# Mutating an antibody Fv against an anti-sigma factor antagonist

## The starting interface

The starting design was a 237-residue antibody Fv seated against the strands and an adjoining helix of an anti-sigma factor antagonist from Alphaproteobacteria. Every structure and binding effect described here was computed, not measured.

Target sequence: MNHNKRFSMKYAIDSTPEKIYITIEGRLTYTDYNTFNYITNAIGEYDNQQCVIDLAEVDFIDSAGLGMLLLARDKVSKNKGQIIIKSPQGQVNKMLELSKFDTIFLIER

Starting design: VH: QVQLQESGPGLVKPSETLSLTCTVSGGSKILINVSWIRQPPGKGLEWIGYINGPGNTDYNPSLKSRVTISVDTAKNQFSLNLNSVTAADTAVYYCARVGVVRVSDRSGGWGLDVWGQGTPVTVSS VL: DIVMTQSPLSLPVTPGEPASMSCRSSQSLVKSRGISTLDWYLQKPGQSPQLLIYLASNRFSGVSDRFSGSGSGTNFTLKISRVEAEDVGVYYCMQLLQYPITFGPGTKVDIK

The predicted pose of the binder on its target:
Amino acid sequence: MNHNKRFSMKYAIDSTPEKIYITIEGRLTYTDYNTFNYITNAIGEYDNQQCVIDLAEVDFIDSAGLGMLLLARDKVSKNKGQIIIKSPQGQVNKMLELSKFDTIFLIER
Amino acid sequence: QVQLQESGPGLVKPSETLSLTCTVSGGSKILINVSWIRQPPGKGLEWIGYINGPGNTDYNPSLKSRVTISVDTAKNQFSLNLNSVTAADTAVYYCARVGVVRVSDRSGGWGLDVWGQGTPVTVSS
Amino acid sequence: DIVMTQSPLSLPVTPGEPASMSCRSSQSLVKSRGISTLDWYLQKPGQSPQLLIYLASNRFSGVSDRFSGSGSGTNFTLKISRVEAEDVGVYYCMQLLQYPITFGPGTKVDIK
């Protein structure tokens, strides 16, 4: 696998007062930590904002990536918001299931 | 609503460095991903490179040895530097937001959904 | 690099009549979920390009329903059901499946 040519994590953020929708493409691993933290700075601008993290185009997550999702949840909760994980695929979905993330996130498949 | 505006000198001498700025207004300063694109007179579009908020870049291999794209998040500005220019670098230079385009409320793909007005640059002795 | 081609390069049109143009990619633009990552942009005379169609077939916000996109994989079509004077310009297809981002050479639509 060509790690250097697979790009940094791509992302986009679409935010309204009611909803912040974060789309991620590529990988969610330790090397993506700084980029992910930058994304989470967009969370919390509004109280009671729904946060969607769309993982449909993420093809790999490691334990550090799971930790990043937990950090995002904590930040959303501080502003009394809701977090939804959307469309995890393949290895990512397996990692979420094995880590029992269904018990701590709303996951929409 | 996000707006983008390019600025910089319209005339650059051969062998010098072309320096342009893309100023972002109307959005969160931490949410923007930007591409630079150029269009020589009467010709098509050429992608120069991409940068995200944290400063990660990808460049067109044809320009990679000469191009640097940077971001100043405090100023809501993205910069393009193109070294050692020649007449072939004469073009209109655009910045454009790389955004997510959706079908209903599901993720779809990436698109250039907001463009600046473009700034013409002539490379001439 | 993914090479994008378009035909015709010049498309003279008559107002009120339909128009059609093609885009082809050197490799499949299909992502893992079966969606083709192909955009269409219109550049009107003297203006910046503007997003017209995304993901092969979806009209961007504010785009007239006279425009429709179709195709999948490597072959794509843009149609205008009834051409109007404001449709004059150059239509570019573009892929954003992988870097480098690449554009087709454009189809110039002009009134006969």
């Amino acid at each position: 696998m060509n790690h250097n040519k697979r790009f940094s994590m791509k992302y986009a953020i679409d935010s309204t007062p009611e909803k912040i929708y974060i789309t991620i493409e590529g990988r969610l691993t330790y090397t993506d930590y700084n980029t992910f933290n930058y994304i989470t700075n967009a969370i919390g601008e509004y109280d009671n904002q729904q946060c969607v993290i769309d993982l449909a185009e993420v093809d790999f997550i490691d334990s550090a990536g799971l930790g990043m999702l937990l950090l995002a949840r904590d930040k959303v909760s501080k502003n009394k918001g809701q977090i939804i994980i959307k469309s995890p695929q393949g290895q990512v979905n397996k990692m979420l299931e094995l880590s029992k993330f269904d018990t701590i996130f709303l996951i929409e498949r | 609503q996000v707006q983008l505006q390019e600025s910089g000198p319209g005339l650059v001498k051969p062998s010098e460095t072309l320096s342009l700025t893309c100023t972002v207004s109307g959005g969160s300063k931490i949410l923007i991903n930007v591409s630079w694109i150029r269009q020589p007179p009467g010709k098509g579009l050429e992608w120069i490179g991409y940068i995200n908020g944290p400063g990660n870049t990808d460049y067109n291999p044809s320009l990679k040895s000469r191009v640097t794209i940077s971001v100043d998040t405090a100023k809501n500005q993205f910069s393009l530097n193109l070294n050692s220019v020649t007449a072939a670098d004469t073009a209109v230079y655009y910045c454009a937001r790389v955004g997510v385009v959706r079908v209903s409320d599901r993720s779809g793909g990436w698109g250039l959904d907001v463009w600046g007005q473009g700034t013409p640059v002539t490379v001439s002795s | 690099d993914i090479v994008m081609t378009q035909s015709p390069l010049s498309l003279p049109v008559t107002p009120g009549e339909p128009a059609s143009m093609s885009c082809r990619s050197s490799q499949s633009l299909v992502k893992s979920r079966g969606i083709s990552t192909l955009d269409w942009y219109l550049q009107k005379p003297g203006q910046s390009p503007q997003l017209l169609i995304y993901l092969a077939s979806n009209r961007f916000s504010g785009v007239s329903d006279r425009f429709s996109g179709s195709g999948s994989g490597t072959n794509f079509t843009l149609k205008i059901s009834r051409v109007e004077a404001e449709d004059v310009g150059v239509y570019y297809c573009m892929q954003l499946l992988q870097y480098p981002i690449t554009f087709g050479p454009g189809t110039k639509v002009d009134i006969k």

Numbering runs sequentially along each chain and follows no antibody scheme. Binder residues are marked heavy-chain or light-chain.

At the centre, heavy-chain W110 and V100 of CDR-H3 lay across target strand residues K10, Y11, A12, T23 and E25. Heavy-chain N33, N52, G53 and P54 gathered around target Y11, while heavy-chain I30 and L31 rested on the helix at target A42. Salt bridges joined heavy-chain R102 to target D14, heavy-chain D105 to target K86, and light-chain K31 to target E25 and E57. This design was the first reference, meaning the best design so far, from which each mutant was made and against which it was judged.

## The helix contact, charged pairs and light-chain loops

Carrying heavy-chain L31F, the modelled complex appeared about as stable as the reference. The CDR-H1 leucine had rested against target A42, whereas phenylalanine only grazed target Y11, Y38, A42 and E45. The larger ring apparently found no snug site, and the mutation was not kept.

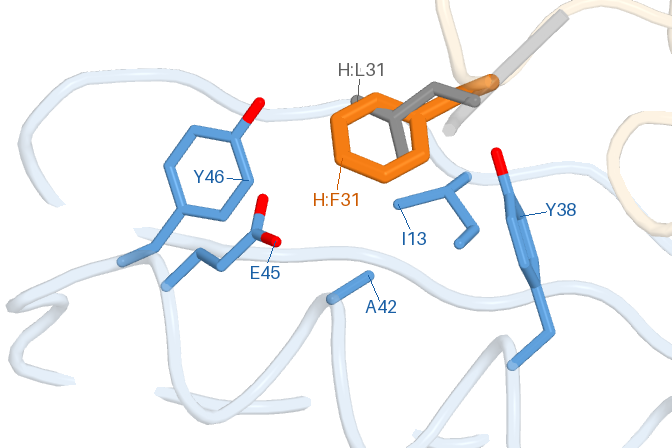
Heavy-chain L31F, with the old side chain in gray, the new one in orange, and target I13, Y38, A42, E45 and Y46 in blue. Only one of the repeated predictions is pictured each time, with dashes for its possible hydrogen bonds; the text counts only contacts that most of the models share.

The next mutant was heavy-chain V100L + light-chain K31L, which was predicted to bind far more weakly than the reference. The CDR-H3 valine had sat against target A12 and T23, and the CDR-L1 lysine had paired with target E25 and E57. The mutant could not be placed reliably on the target. Crowding by the larger heavy-chain residue and loss of the positive charge beside two glutamates were both plausible causes, but they could not be separated. Both mutations were dropped.

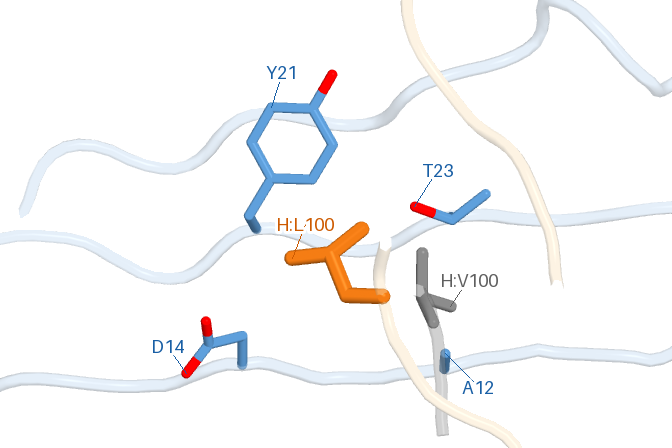
Heavy-chain V100L beside target A12, D14, Y21 and T23.

After heavy-chain D105Y, the binder was expected to hold the target more loosely than the reference did. The CDR-H3 aspartate had formed a salt bridge with target K86, which a bulky, neutral tyrosine cannot reproduce. That loss may have mattered, although the mutant gave no dependable pose in which to check it. Aspartate stayed.

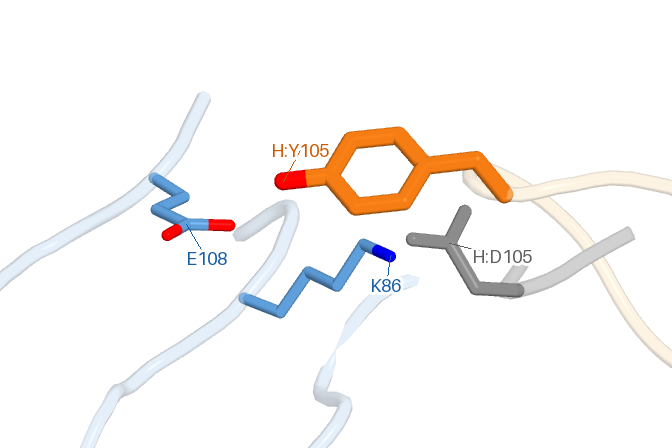
Heavy-chain D105Y laid onto the earlier design's pose, with target K86 and E108.

The computed consequence of heavy-chain L31I + light-chain Y99W was preserved binding. Isoleucine leaned on target Y38 where leucine had met A42, and the CDR-L3 tryptophan lay against target F7 as tyrosine had. Heavy-chain W110 also lost its packing against target E25. These swaps between similar side chains seemed to offer no net benefit, and neither was kept.

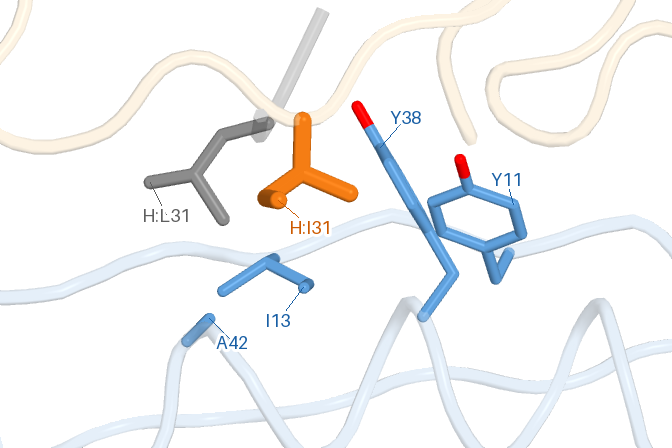
Heavy-chain L31I with target Y11, I13, Y38 and A42.

The prediction for light-chain Q98V read as probably no real difference from the reference. This CDR-L3 glutamine had only brushed target F7, and valine made no consistent contact, suggesting a peripheral position. Heavy-chain N52 and P54 lost their packing against target Y11 without an evident cost. The reference was unchanged.

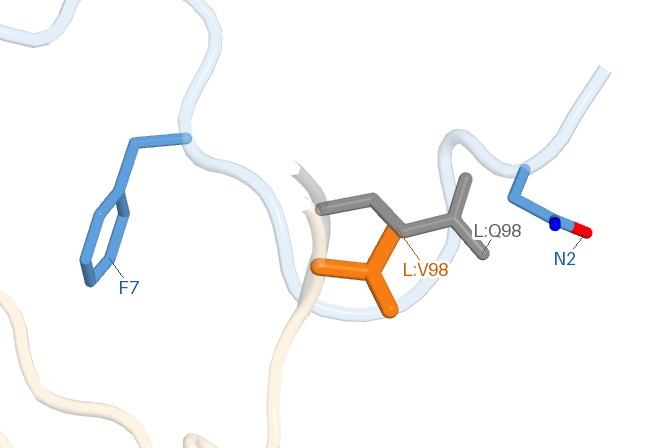
Light-chain Q98V with target N2 and F7.

## Around the target's K10–A12 strand

With heavy-chain W110F, the modelled complex appeared more stable than the reference. Tryptophan had covered target K10, Y11, A12 and E25 and donated a hydrogen bond to E25. Phenylalanine gave up that bond, kept the packing and also reached target T23. Heavy-chain N33 gained packing and a further hydrogen bond with target Y11. The smaller ring may have seated more closely on the strands, outweighing the lost polar contact. This mutant became the reference.

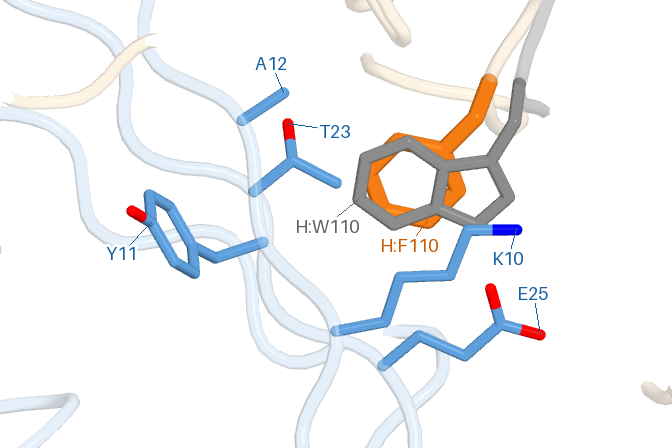
Heavy-chain W110F with target K10, Y11, A12, T23 and E25.

Heavy-chain F110Y was evaluated next and was predicted to bind far more weakly than the new reference. Where phenylalanine had lain across the strands, the tyrosine mutant yielded no trustworthy pose. The only chemical difference was a hydroxyl at the ring tip. Since the larger tryptophan had fitted, the likely problem was where that polar group would have to sit in this binding arrangement, more than overall bulk. Phenylalanine was retained.

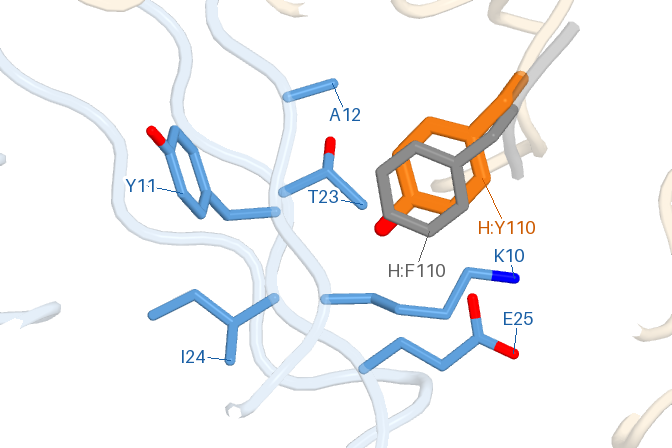
Heavy-chain F110Y with target K10, Y11, A12, T23, I24 and E25.

After heavy-chain G53S, the binder's computed hold on the target was far looser than that of the reference. This CDR-H2 glycine had hydrogen-bonded through its backbone to target Y11, and the mutant's position could not be established. Glycine allows close approach and backbone angles that other residues resist, so even serine may have disturbed the turn. The mutation was discarded.

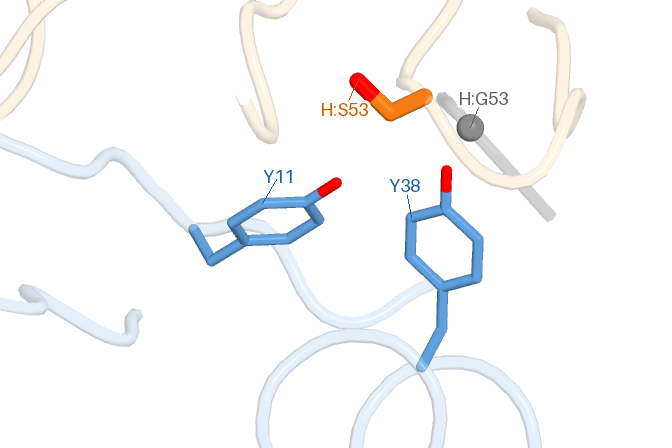
Heavy-chain G53S beside target Y11 and Y38.

With heavy-chain F110Y + light-chain Y99F, the binder showed rough parity with the reference in predicted affinity. The pose shifted: heavy-chain Y110 left the patch that phenylalanine had covered on target K10, Y11, A12 and T23, lying instead against F7, M9 and E25 and hydrogen-bonding to E25. Light-chain Y99 had only skimmed target K10, but F99 packed against target K5 and F7 and made a backbone-to-backbone hydrogen bond with K5. Heavy-chain N33 and N52 lost contacts with target Y11, while heavy-chain N33 picked up target M9 and heavy-chain Y50 engaged target F7 and S8.

Compared with heavy-chain F110Y alone, the light-chain mutation thus made up a large predicted loss, perhaps by supporting another pose in which the hydroxyl had a partner. The pair was not carried forward.

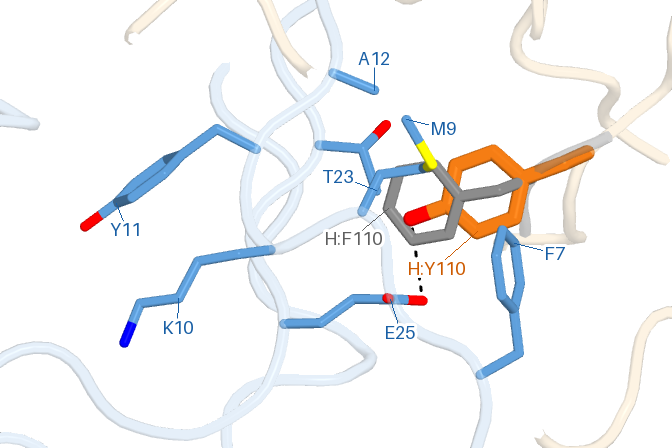
Heavy-chain F110Y in the double mutant, with target F7, M9, K10, Y11, A12, T23 and E25.

For heavy-chain G99V, the prediction pointed to a large loss in affinity. The CDR-H3 glycine had made only glancing contact with target A12, and no reliable pose emerged with valine. So faint a contact did not explain the result. A branched side chain may have lacked room or reshaped the loop beside heavy-chain V100. Glycine stayed.

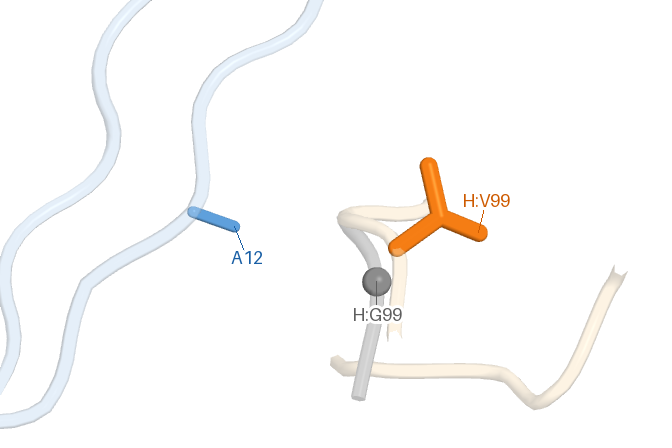
Heavy-chain G99V beside target A12.

## Along CDR-H3 and the neighbouring loops

Carrying heavy-chain R102Y + light-chain Y99D, the modelled complex appeared far more stable than the reference. The CDR-H3 arginine had formed a salt bridge with target D14 and rested on Y21. Tyrosine hydrogen-bonded to D14 and packed against both, a combination that plausibly suits a carboxylate next to an aromatic ring. Light-chain position 99 exchanged a faint contact with target K10 for one with N4.

Elsewhere in CDR-H3, heavy-chain V100 gained packing against target Y21, and the backbones of heavy-chain R106 and G108 bonded to target K86 and T23, respectively. This suggested a better-seated loop, but neither mutation was tested alone, so the credit belonged to the pair. Both entered the new reference, alongside heavy-chain W110F.

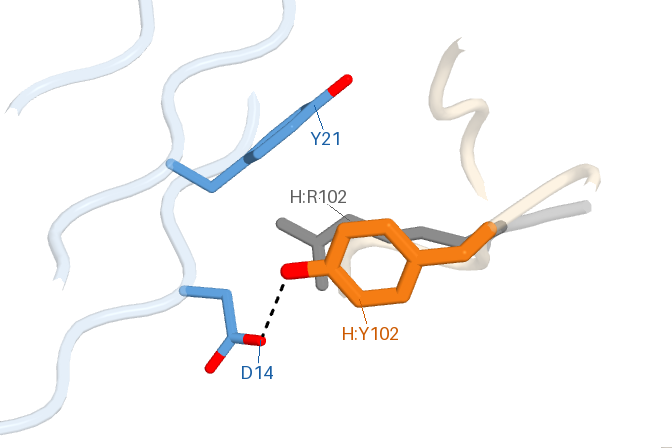
Heavy-chain R102Y with target D14 and Y21.

Heavy-chain L31F was evaluated again on this background, and the mutant was predicted to bind about as strongly as the reference. Leucine now only grazed target Y38, while phenylalanine settled against Y38 and A42. The extra helix contact brought no clear benefit, and leucine was kept.

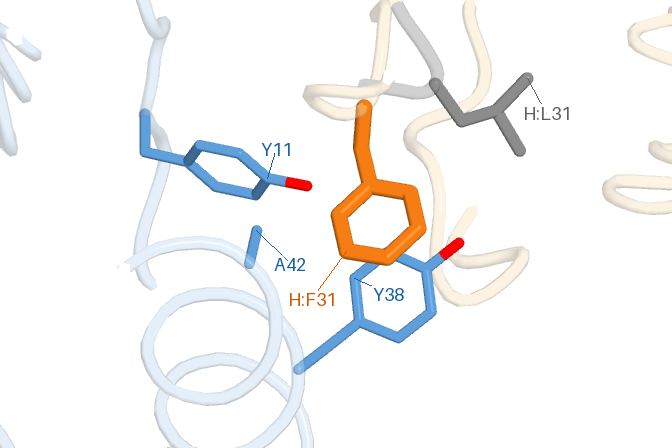
Heavy-chain L31F with target Y11, Y38 and A42.

After heavy-chain I30S + heavy-chain V98I, the binder was expected to hold on about as tightly as the reference. The CDR-H1 isoleucine had packed against target I13 and A42, whereas serine made no lasting contact. Heavy-chain L31 took up those same target residues, which may have compensated. In CDR-H3, valine and isoleucine alike scarcely reached target A12. Neither mutation was adopted.

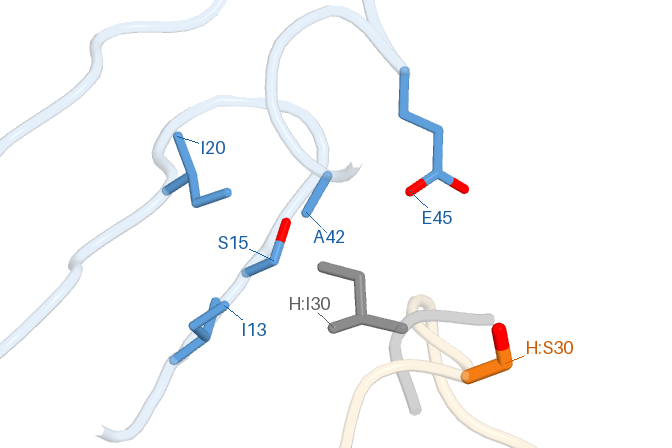
Heavy-chain I30S with target I13, S15, I20, A42 and E45.

The computed consequence of heavy-chain G108R + heavy-chain F110W was weakened binding. The glycine backbone had hydrogen-bonded to target T23 and D54. In a shifted pose, arginine formed a salt bridge with target D54, lay against A56 and E57, and bonded to E57 through its backbone. Tryptophan regained its hydrogen bond to target E25 but lacked phenylalanine's contact with T23.

Heavy-chain D105 and R106 found new contacts at target S87 and Q89, while heavy-chain V100 lost target I13 and D14 and heavy-chain N33 lost a hydrogen bond to target Y11. Gains on the target's loops apparently did not repay losses on its strands. Tryptophan had been less favoured earlier, but each mutation's share here remained unknown. Both were dropped.

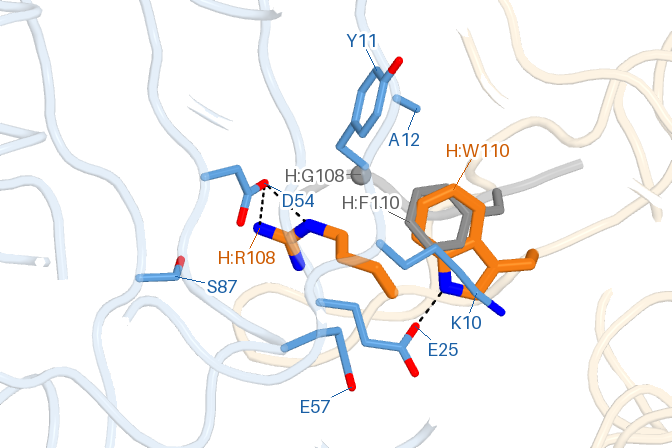
Heavy-chain G108R + F110W with target K10, Y11, A12, E25, D54, E57 and S87.

With heavy-chain Y50K, predicted affinity was about level with the reference. The CDR-H2 tyrosine had only brushed target Y11, and lysine brought a positive charge close to target K10. Heavy-chain S28 gained a hydrogen bond to target E45, so any repulsion may have been mild or offset. The mutation was not kept.

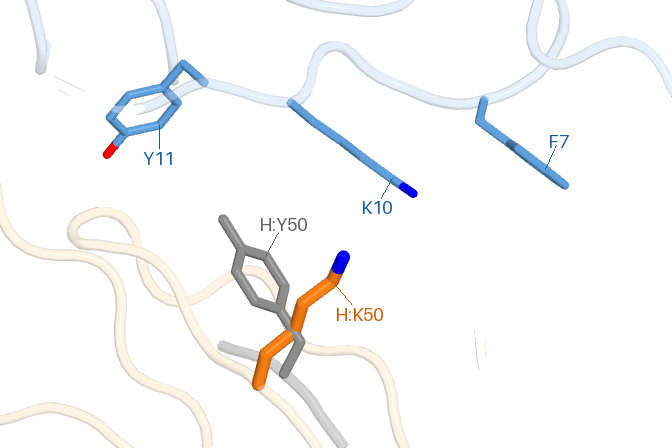
Heavy-chain Y50K with target F7, K10 and Y11.

## The whole interface

The best design carried heavy-chain R102Y + heavy-chain W110F + light-chain Y99D. It was predicted to bind far better than the starting design, with moderate confidence in the modelled interface.

Final design: VH: QVQLQESGPGLVKPSETLSLTCTVSGGSKILINVSWIRQPPGKGLEWIGYINGPGNTDYNPSLKSRVTISVDTAKNQFSLNLNSVTAADTAVYYCARVGVVYVSDRSGGFGLDVWGQGTPVTVSS VL: DIVMTQSPLSLPVTPGEPASMSCRSSQSLVKSRGISTLDWYLQKPGQSPQLLIYLASNRFSGVSDRFSGSGSGTNFTLKISRVEAEDVGVYYCMQLLQDPITFGPGTKVDIK

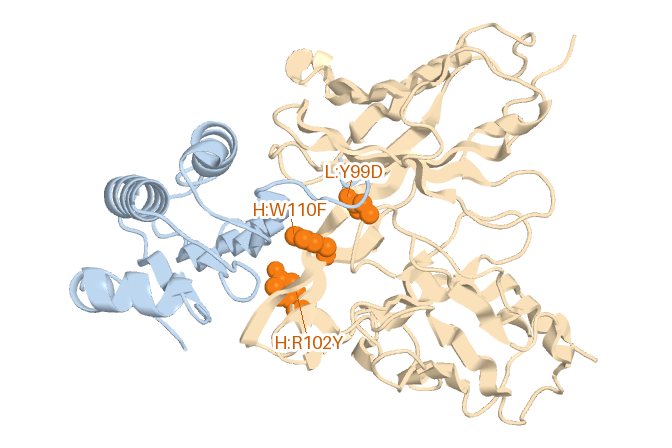
The whole final complex, with the target in pale blue, the binder in pale orange, and side chains that differ from the start as orange spheres.

The predictions favoured a CDR-H3 lying closely along the target's strands. That meant phenylalanine at heavy-chain 110 over target K10, Y11, A12, T23 and E25, with the compact heavy-chain V100 beside it. Tyrosine at heavy-chain 102, against target D14 and Y21, was favoured together with aspartate at light-chain 99. Around this core, heavy-chain N33, N52 and P54 enclosed target Y11, the CDR-H3 backbone bonded to target T23, D54 and K86, and light-chain K31 offered a positive charge to target E25.

The predictions also favoured keeping glycine at heavy-chain 53 and 99 and aspartate at heavy-chain 105. They disfavoured tyrosine at heavy-chain 110 as a lone change, as well as the pairs heavy-chain V100L + light-chain K31L and heavy-chain G108R + F110W. Heavy-chain 30, 31, 50 and 98 and light-chain 98 tolerated the substitutions tried without improving. Overall, the modelled target rewarded well-fitted aromatic rings on its strands, provided the loop glycines that seemed to allow that fit were left alone.